Editing a nanobody against OsmC

The target was the osmotically inducible protein OsmC from Thioalkalivibrio: MANDSTRSLILGRDHDGNLAMRSADHSDKPGALGYDPLQHLAISLGSCLLEFCDRFLSRRGYPRAAELEVTWTFDARRCRVSTLQSELRLPINLEEGEQTSLERMLAQCPIHQALEGPLEVPTRVRLTHARRPAPA

The starting nanobody, numbered sequentially along its chain, was: QVKLQESGGGLVQPGESLTLSCAVSVRDFSESYFGWYRQAPGKQREMVASINDKDKERYLDSVKGRFTVSRDNTKNTVKLQMNSLKPEDTAIYYCNAVAYDDDRWGQYWGQGTQVTVSS

This is the structural model for those sequences.
């Protein structure tokens, strides 16, 4: 019987502006890319939010200095994510009104919107016959 | 280690000028972002001027035309030229940097220097 869990990861940018994983909690079953499916969900949300934050910062001449922590809880009994939260940490003193403008910019993140609103996610199963390809 | 050290504060009469200087010890000075902030007793700290890595300047409205921020990438110094000083400019002035250090971006502050304009 698995227990509920809370895990997080932190994304940021390195000196060259590349997306960087600052930290990630342990994964028991990482895939070939080095992360498990819930970590990939968090990376998708976090990288999308960071991209919108960086657009806001760049337009105003600020450095792309933000870090984004994504924290999620897994309900083992129901086999589902029960919470998914993000926290933007910005070592920049924003001017009056800019924090509200940044929050509006972050709300435009399509991954964030997909997770909040109704979203149809149908999955179809198609059984196929494995056939040897004809010689070219 | 990022270190910021302000100098140049003091007591002056209204209408006089002061130059504040900030000596910066940082890995990549030219790619860092700097600002001057001030805090009067009982008030919140406010941005006075800033200068980014492309030399774009920003100013608090009440100091525009009187204050000039500059940076010297050769001497690793940031300066605030304060002209036509008024009693309302009385405050502790702080140097601020946003810089990449220890594999991450961070914000750093100096100890502050007092500027007093007699009323």
């Amino acid at each position: 019987m698995a227990n509920d869990s809370t895990r997080s990861l932190i994304l940021g940018r390195d000196h060259d502006g590349n997306l960087a994983m600052r930290s990630a909690d342990h994964s028991d079953k990482p895939g070939a890319l080095g992360y498990d499916p819930l970590q990939h969900l968090a990376i998708s949300l976090g990288s999308c939010l960071l991209e919108f934050c960086d657009r806001f910062l760049s337009r105003r001449g600020y450095p792309r200095a933000a870090e984004l922590e994504v924290t999620w809880t897994f309900d083992a009994r129901r086999c589902r994510v029960s919470t998914l939260q993000s926290e933007l940490r910005l070592p920049i003193n924003l001017e009056e009104g800019e924090q509200t403008s940044l929050e509006r910019m972050l709300a435009q993140c399509p991954i964030h919107q997909a997770l909040e609103g109704p979203l149809e996610v149908p999955t179809r199963v198609r059984l196929t016959h494995a056939r040897r390809p004809a010689p070219a | 280690q990022v270190k910021l050290q302000e100098s140049g504060g003091g007591l002056v009469q209204p209408g006089e000028s002061l130059t504040l200087s900030c000596a910066v010890s940082v890995r990549d000075f030219s790619e860092s972002y700097f600002g001057w902030y001030r805090q009067a007793p009982g008030k919140q700290r406010e941005m006075v001027a800033s200068i980014n890595d492309k030399d774009k300047e920003r100013y608090l409205d009440s100091v525009k035309g009187r204050f000039t921020v500059s940076r010297d990438n050769t001497k690793n110094t940031v300066k605030l030229q304060m002209n036509s000083l008024k009693p309302e400019d009385t405050a502790i002035y702080y140097c601020n940097a946003v810089a990449y250090d220890d594999d991450r971006w961070g914000q750093y502050w100096g100890q502050g220097t007092q500027v007093t304009v007699s009323s």

All structures and binding outcomes described here were predicted by computer, not measured.

Trial 1. The starting design, as the first template, received p.Arg58Lys, p.Val98Pro and p.Tyr100Phe. In CDR2, Arg58 had formed salt bridges with target Glu95 and Glu98 and hydrogen bonds with target Tyr62 and the Arg60 backbone. In CDR3, Val98 had rested on target Pro63, and Tyr100 on target Asp14 and His15. The variant's predicted binding was far weaker than the template's. No reliable complex emerged. Lysine keeps the charge but lacks arginine's broad hydrogen-bonding group, one possible cause among the three edits.

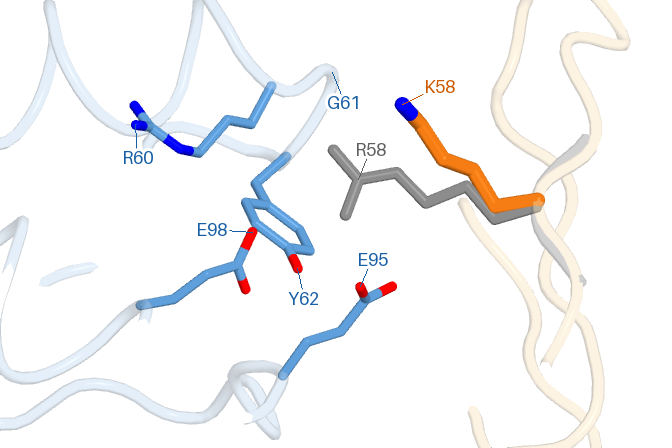
The p.Arg58Lys edit laid onto the template's pose, with the old side chain gray, the new one orange, and target residues including Tyr62, Glu95 and Glu98 blue. Only one of the repeated predictions is pictured each time, with dashes for its possible hydrogen bonds; the description keeps to bonds found in a majority of the models.

Trial 2. The edits were p.Tyr33Gly, p.Tyr100Phe and p.Trp105Tyr. Tyr33 in CDR1 had lain against target Tyr62 and Pro63, Tyr100 against target Asp14 and His15, and Trp105 in CDR3 against target Pro63 and Ala65. Predicted engagement faded sharply. The nanobody could not be placed with confidence, perhaps because removing one side chain and shrinking another left target Pro63 poorly covered.

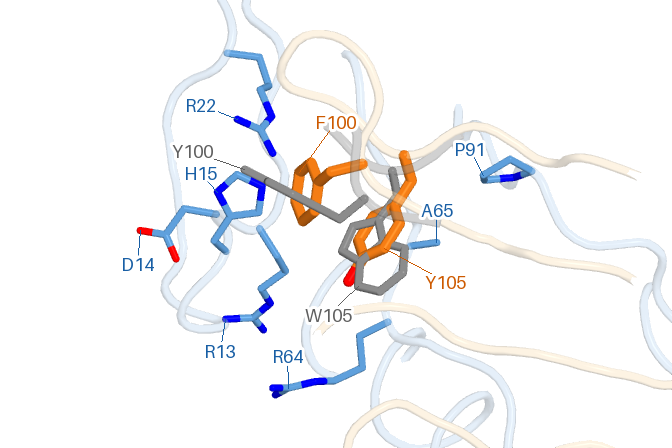
The p.Trp105Tyr and p.Tyr100Phe edits near target Asp14, His15 and Ala65.

Trial 3. Here p.Tyr100Thr replaced the ring beside target Asp14 and His15, while p.Gln107Ile replaced a CDR3 amide that touched target Pro91 and hydrogen-bonded to target Asn93. Against the template, the prediction was far worse. The binding arrangement was uncertain. Isoleucine's side chain cannot form hydrogen bonds, and threonine may have been too short to reach target His15.

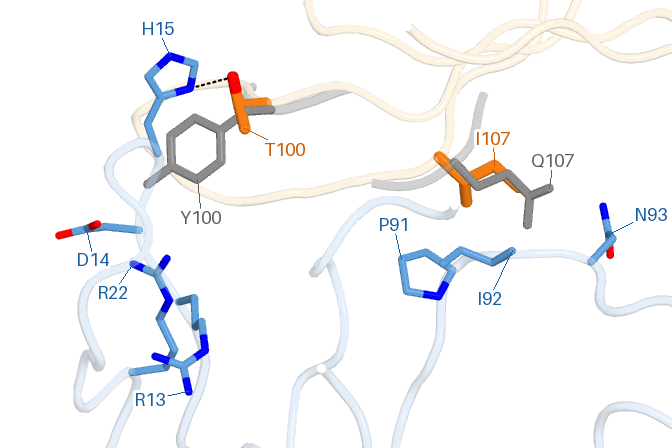
The p.Tyr100Thr and p.Gln107Ile edits near target His15, Pro91 and Asn93.

Trial 4. The edit p.Arg58Tyr exchanged the partner of target Glu95 and Glu98 for a ring, and p.Val98Arg replaced the valine on target Pro63. In the modelled complex, the variant bound far less favorably than the template. No dependable pose was found. Tyrosine cannot form salt bridges, and a long, charged arginine may have suited the nonpolar proline surface poorly.

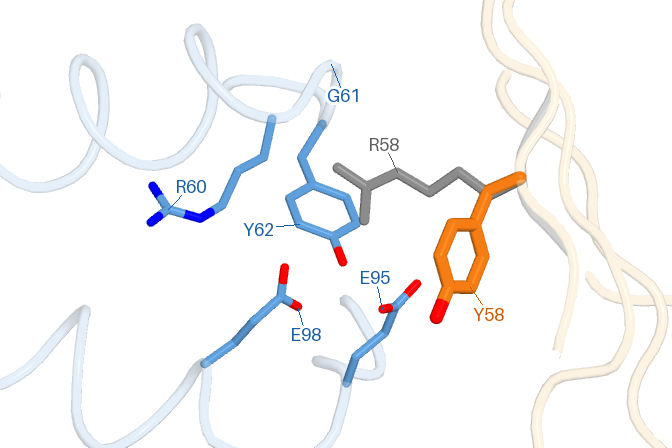
The p.Arg58Tyr edit laid onto the template's pose beside target Tyr62, Glu95 and Glu98.

Trial 5. This trial combined p.Arg104His and p.Gly106Phe in CDR3. Arg104 had formed a salt bridge with target Glu67 while lying near the like-charged target Arg22, and Gly106 had grazed target Pro91. The computed result was a large loss relative to the template. The complex was left unresolved. Histidine, shorter and mostly neutral, probably could not sustain the salt bridge, and phenylalanine may have crowded the loop.

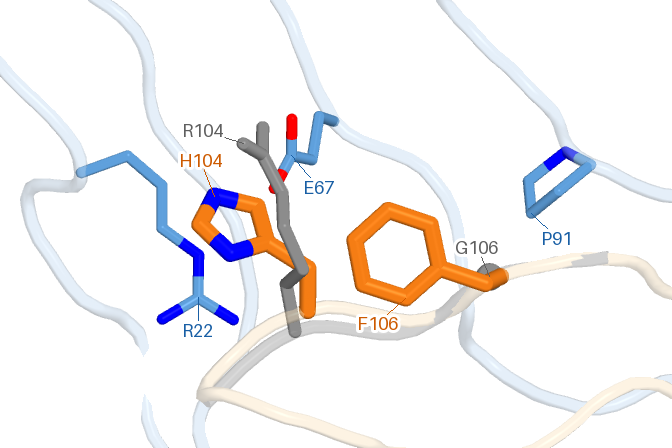
The p.Arg104His and p.Gly106Phe edits with target Arg22, Glu67 and Pro91.

Trial 6. The edits were p.Glu31Asp, at a CDR1 residue that only brushed target His15, and p.Trp105Ile, at the ring covering target Pro63 and Ala65. Binding was predicted to be much weaker than the template's. No trustworthy placement resulted. As in trial 2, a smaller residue may have failed to replace tryptophan's broad face, though neither trial changed it alone.

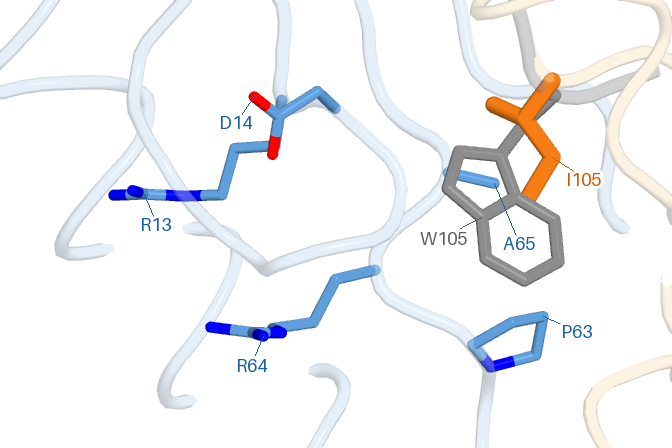
The p.Trp105Ile edit beside target Pro63, Arg64 and Ala65.

Trial 7. The edits p.Tyr33Leu and p.Tyr100Leu replaced the rings lying against target Tyr62 and Pro63 and against target Asp14 and His15, respectively. Predicted engagement intensified, and this variant became the template. Leu33 kept both its partners, while Leu100 touched only target His15. Binder Val98 gained contact with target Pro91, and binder Asp103 settled against target Asp14 despite their like charges. Leucine seemingly supplied enough nonpolar surface with less bulk, although the two edits could not be credited separately.

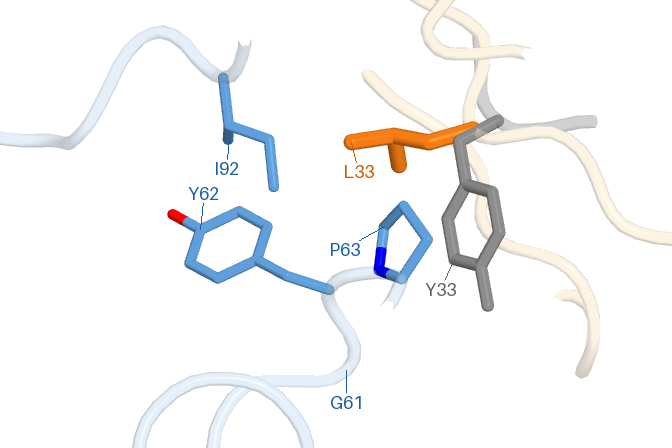
The p.Tyr33Leu edit beside target Tyr62 and Pro63.

Trial 8. The new template received p.Leu33Met, p.Arg58Gly and p.Asp103Glu. Leu33 had touched target Tyr62 and Pro63, and Arg58 had bridged target Glu95 and Glu98. Asp103 in CDR3 had hydrogen-bonded to target His15 and, through its own backbone, to target Arg22. The prediction was far worse than for the template. No credible pose remained. Deleting the arginine side chain was the most drastic change and a plausible cause, which left the two milder edits hard to judge.

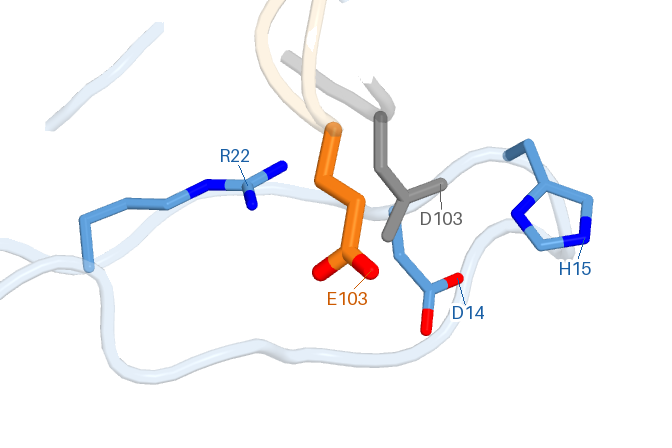
The p.Asp103Glu edit laid onto the template's pose near target Asp14, His15 and Arg22.

Trial 9. The edits were p.Asp28Gln, p.Leu33Pro and p.Arg104Asp. Asp28 in CDR1 had by now only skimmed target His15, Leu33 had rested on target Tyr62 and Pro63, and Arg104 had paired with target Glu67. The modelled variant bound far less favorably than the template. Its position on the target was uncertain. Aspartate would be expected to repel target Glu67, and proline may have distorted CDR1.

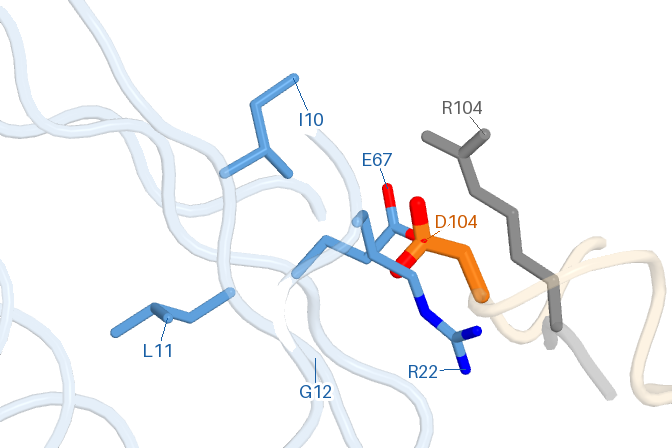
The p.Arg104Asp edit laid onto the template's pose near target Arg22 and Glu67.

Trial 10. This trial joined p.Phe34Val in CDR1 and p.Asp55Arg in CDR2, at residues without steady target contacts, to p.Leu100Pro, at the leucine on target His15. The predicted result was a loss relative to the template. None of the new residues touched the target consistently. Binder Arg58 also lost its hydrogen bond to the target Arg60 backbone, and binder Val98 left target Pro91. Proline may have reshaped CDR3 as well as giving up the histidine contact.

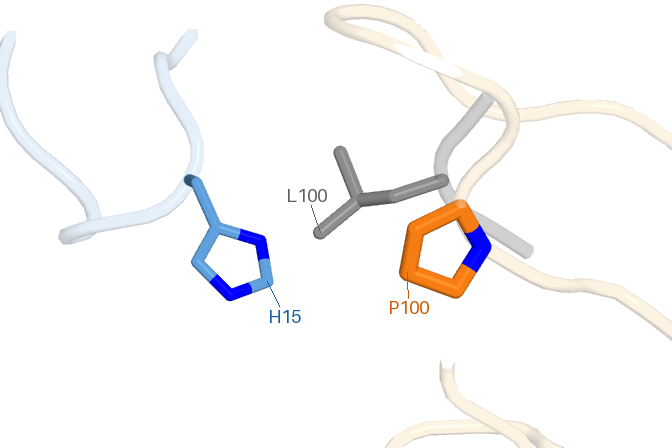
The p.Leu100Pro edit with target His15.

Trial 11. The edits were p.Asp28Thr, p.Asp55Arg and p.Gln107Asn. Asp28 had grazed target His15, Asp55 had no steady partner, and Gln107 had hydrogen-bonded to target Asn93 and the Pro91 backbone. Predicted binding was stronger than the template's, so all three were carried forward. Thr28 and Arg55 made no lasting contact, while Asn107 preserved the glutamine's interactions. Binder Asn96 and Trp109 now engaged target Asn93, and binder Val98 left target Pro63. Binder Asp103 traded its contact with target Asp14 for a salt bridge with target Arg22. The shorter amide may have drawn the surfaces together, but no variant isolated it.

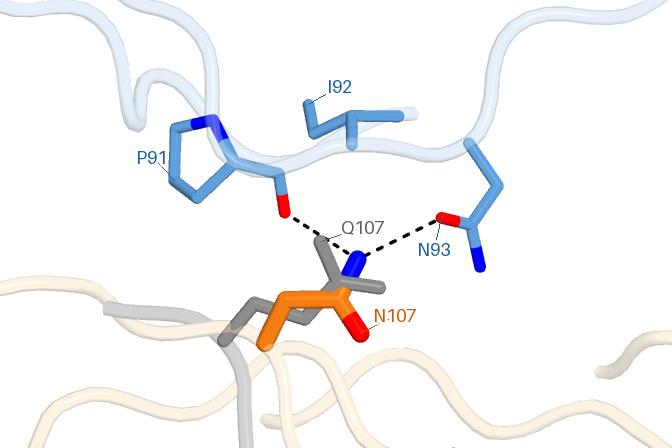
The p.Gln107Asn edit beside target Pro91, Ile92 and Asn93.

Trial 12. This template received p.Arg58Gly, p.Asp103Phe and p.Arg104Ser. The old residues had formed salt bridges with target Glu95 and Glu98, target Arg22, and target Glu67, respectively. Modelled engagement faded greatly. No convincing complex formed, probably because all these charge pairs were removed at once.

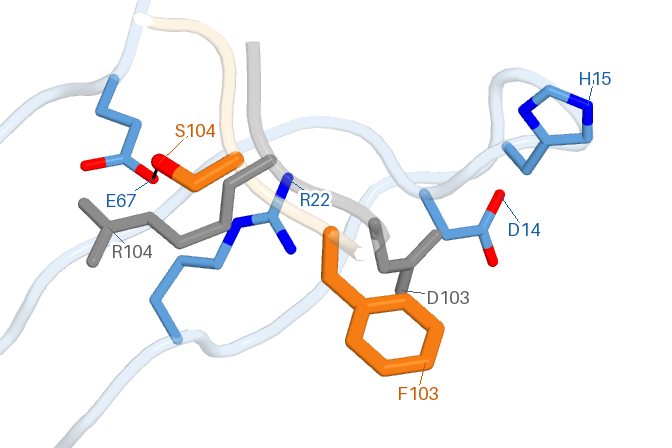
The p.Asp103Phe and p.Arg104Ser edits near target His15, Arg22 and Glu67.

Trial 13. The edits p.Gly106Thr and p.Asn107Gly changed a glycine that brushed target Pro91 and the amide bonded to target Pro91 and Asn93. Compared with the template, the prediction was far worse. Both new residues merely grazed target Pro91. Binder Asn96 lost its hydrogen bond to target Asn93, and binder Asp103 gave up its salt bridge and returned beside target Asp14. The amide had probably anchored this stretch, though replacing Gly106 may also have strained it.

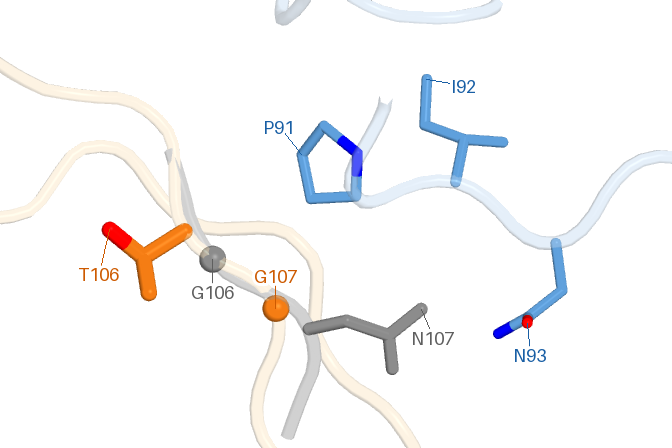
The p.Asn107Gly and p.Gly106Thr edits with target Pro91, Ile92 and Asn93.

Trial 14. The edits were p.Asn96Arg, p.Asp103Phe and p.Asn107Asp, all in CDR3. Both asparagines had hydrogen-bonded to target Asn93, and Asp103 to target His15 and Arg22. The modelled variant bound much less favorably than the template. Its pose could not be established. Aspartate matches asparagine in size but cannot donate a hydrogen bond to the target Pro91 carbonyl, and either bulky replacement may have added to the loss.

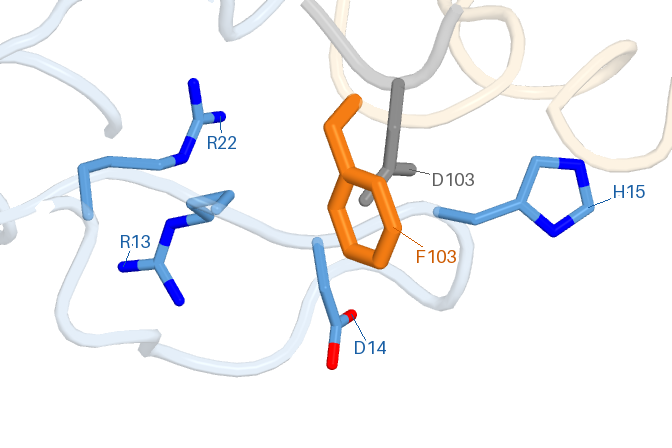
The p.Asp103Phe edit near target Asp14, His15 and Arg22.

Trial 15. This trial combined p.Leu33Ala, p.Leu100Ser and p.Gly106Phe. Leu33 had covered target Tyr62 and Pro63, Leu100 had met target His15, and Gly106 had skimmed target Pro91. The computed result was a large loss against the template. No reliable arrangement was obtained. Alanine and serine probably offered too little nonpolar surface, while phenylalanine may again have crowded the loop.

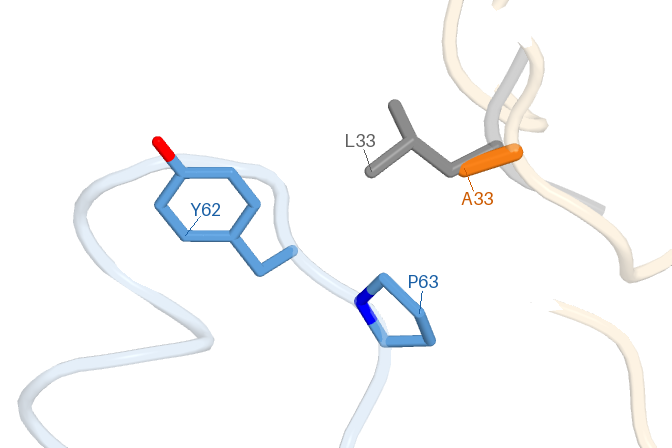
The p.Leu33Ala edit beside target Tyr62 and Pro63.

Trial 16. The edits were p.Phe34Val in CDR1 and p.Lys56Glu and p.Glu57Thr in CDR2, at residues that had no steady contact with the target. Predicted binding was stronger than the template's, and all three were kept. Glu56 just reached target Gly61, the other two stayed clear, and binder Asp103 lost its salt bridge with target Arg22 and its hydrogen bond to the target His15 backbone. These contacts did not explain the gain. Because p.Phe34Val and p.Asp55Arg had now each appeared in an improved design, p.Leu100Pro was the likeliest cause of the loss in trial 10.

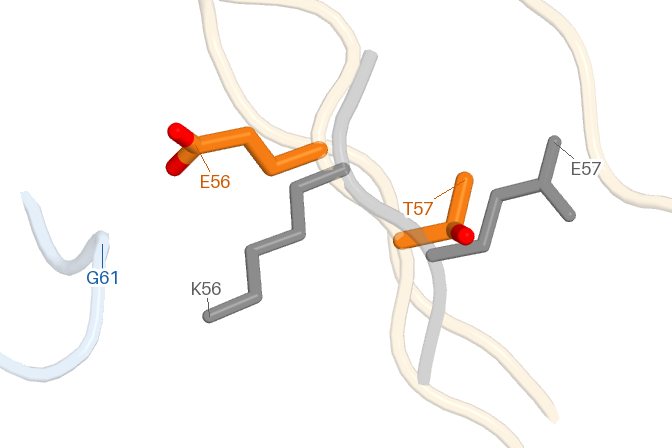
The p.Lys56Glu and p.Glu57Thr edits with target Gly61.

The trial 16 variant was the best overall and was predicted to bind far better than the starting design, with a confidently modelled interface. It carried p.Asp28Thr, p.Tyr33Leu, p.Phe34Val, p.Asp55Arg, p.Lys56Glu, p.Glu57Thr, p.Tyr100Leu and p.Gln107Asn.

Its sequence was: QVKLQESGGGLVQPGESLTLSCAVSVRTFSESLVGWYRQAPGKQREMVASINDKRETRYLDSVKGRFTVSRDNTKNTVKLQMNSLKPEDTAIYYCNAVALDDDRWGNYWGQGTQVTVSS

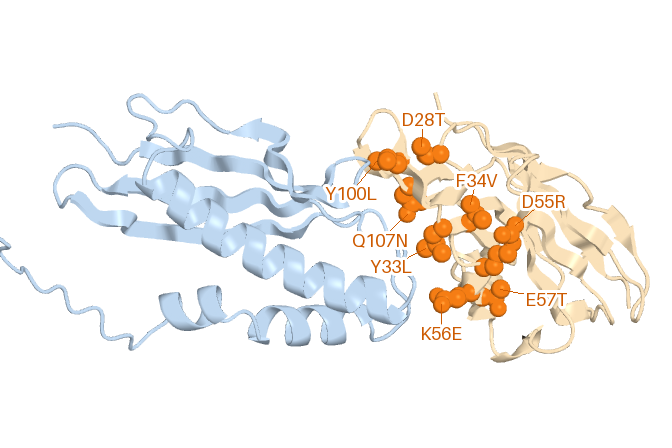
The final complex, with the target pale blue, the binder pale orange, and side chains differing from the start as orange spheres.

Since edits always came in groups, the preferences at single positions remained inferences. The predictions favored binder arginines facing the target's glutamates: Arg58 for Glu95 and Glu98, and Arg104 for Glu67. They favored nonpolar cover from binder Leu33 on target Tyr62 and Pro63, Trp105 on target Pro63 and Ala65, Val98 on target Pro91 and Ile92, and Leu100 on target His15. Target Asn93 was best served by neutral hydrogen-bonding side chains, binder Tyr37, Asn96 and Asn107, with Trp109 alongside. Binder Asn52 bonded to the target Gly61 backbone, and the backbone of binder Asp103 to target Arg22.

The predictions disfavored every variant that replaced binder Arg58, Asp103, Arg104, Trp105 or Gly106, put a very small residue or proline at position 33 or 100, or removed the amide at 107. They left more freedom at binder positions 28, 34 and 55 to 57, which ended with little or no target contact.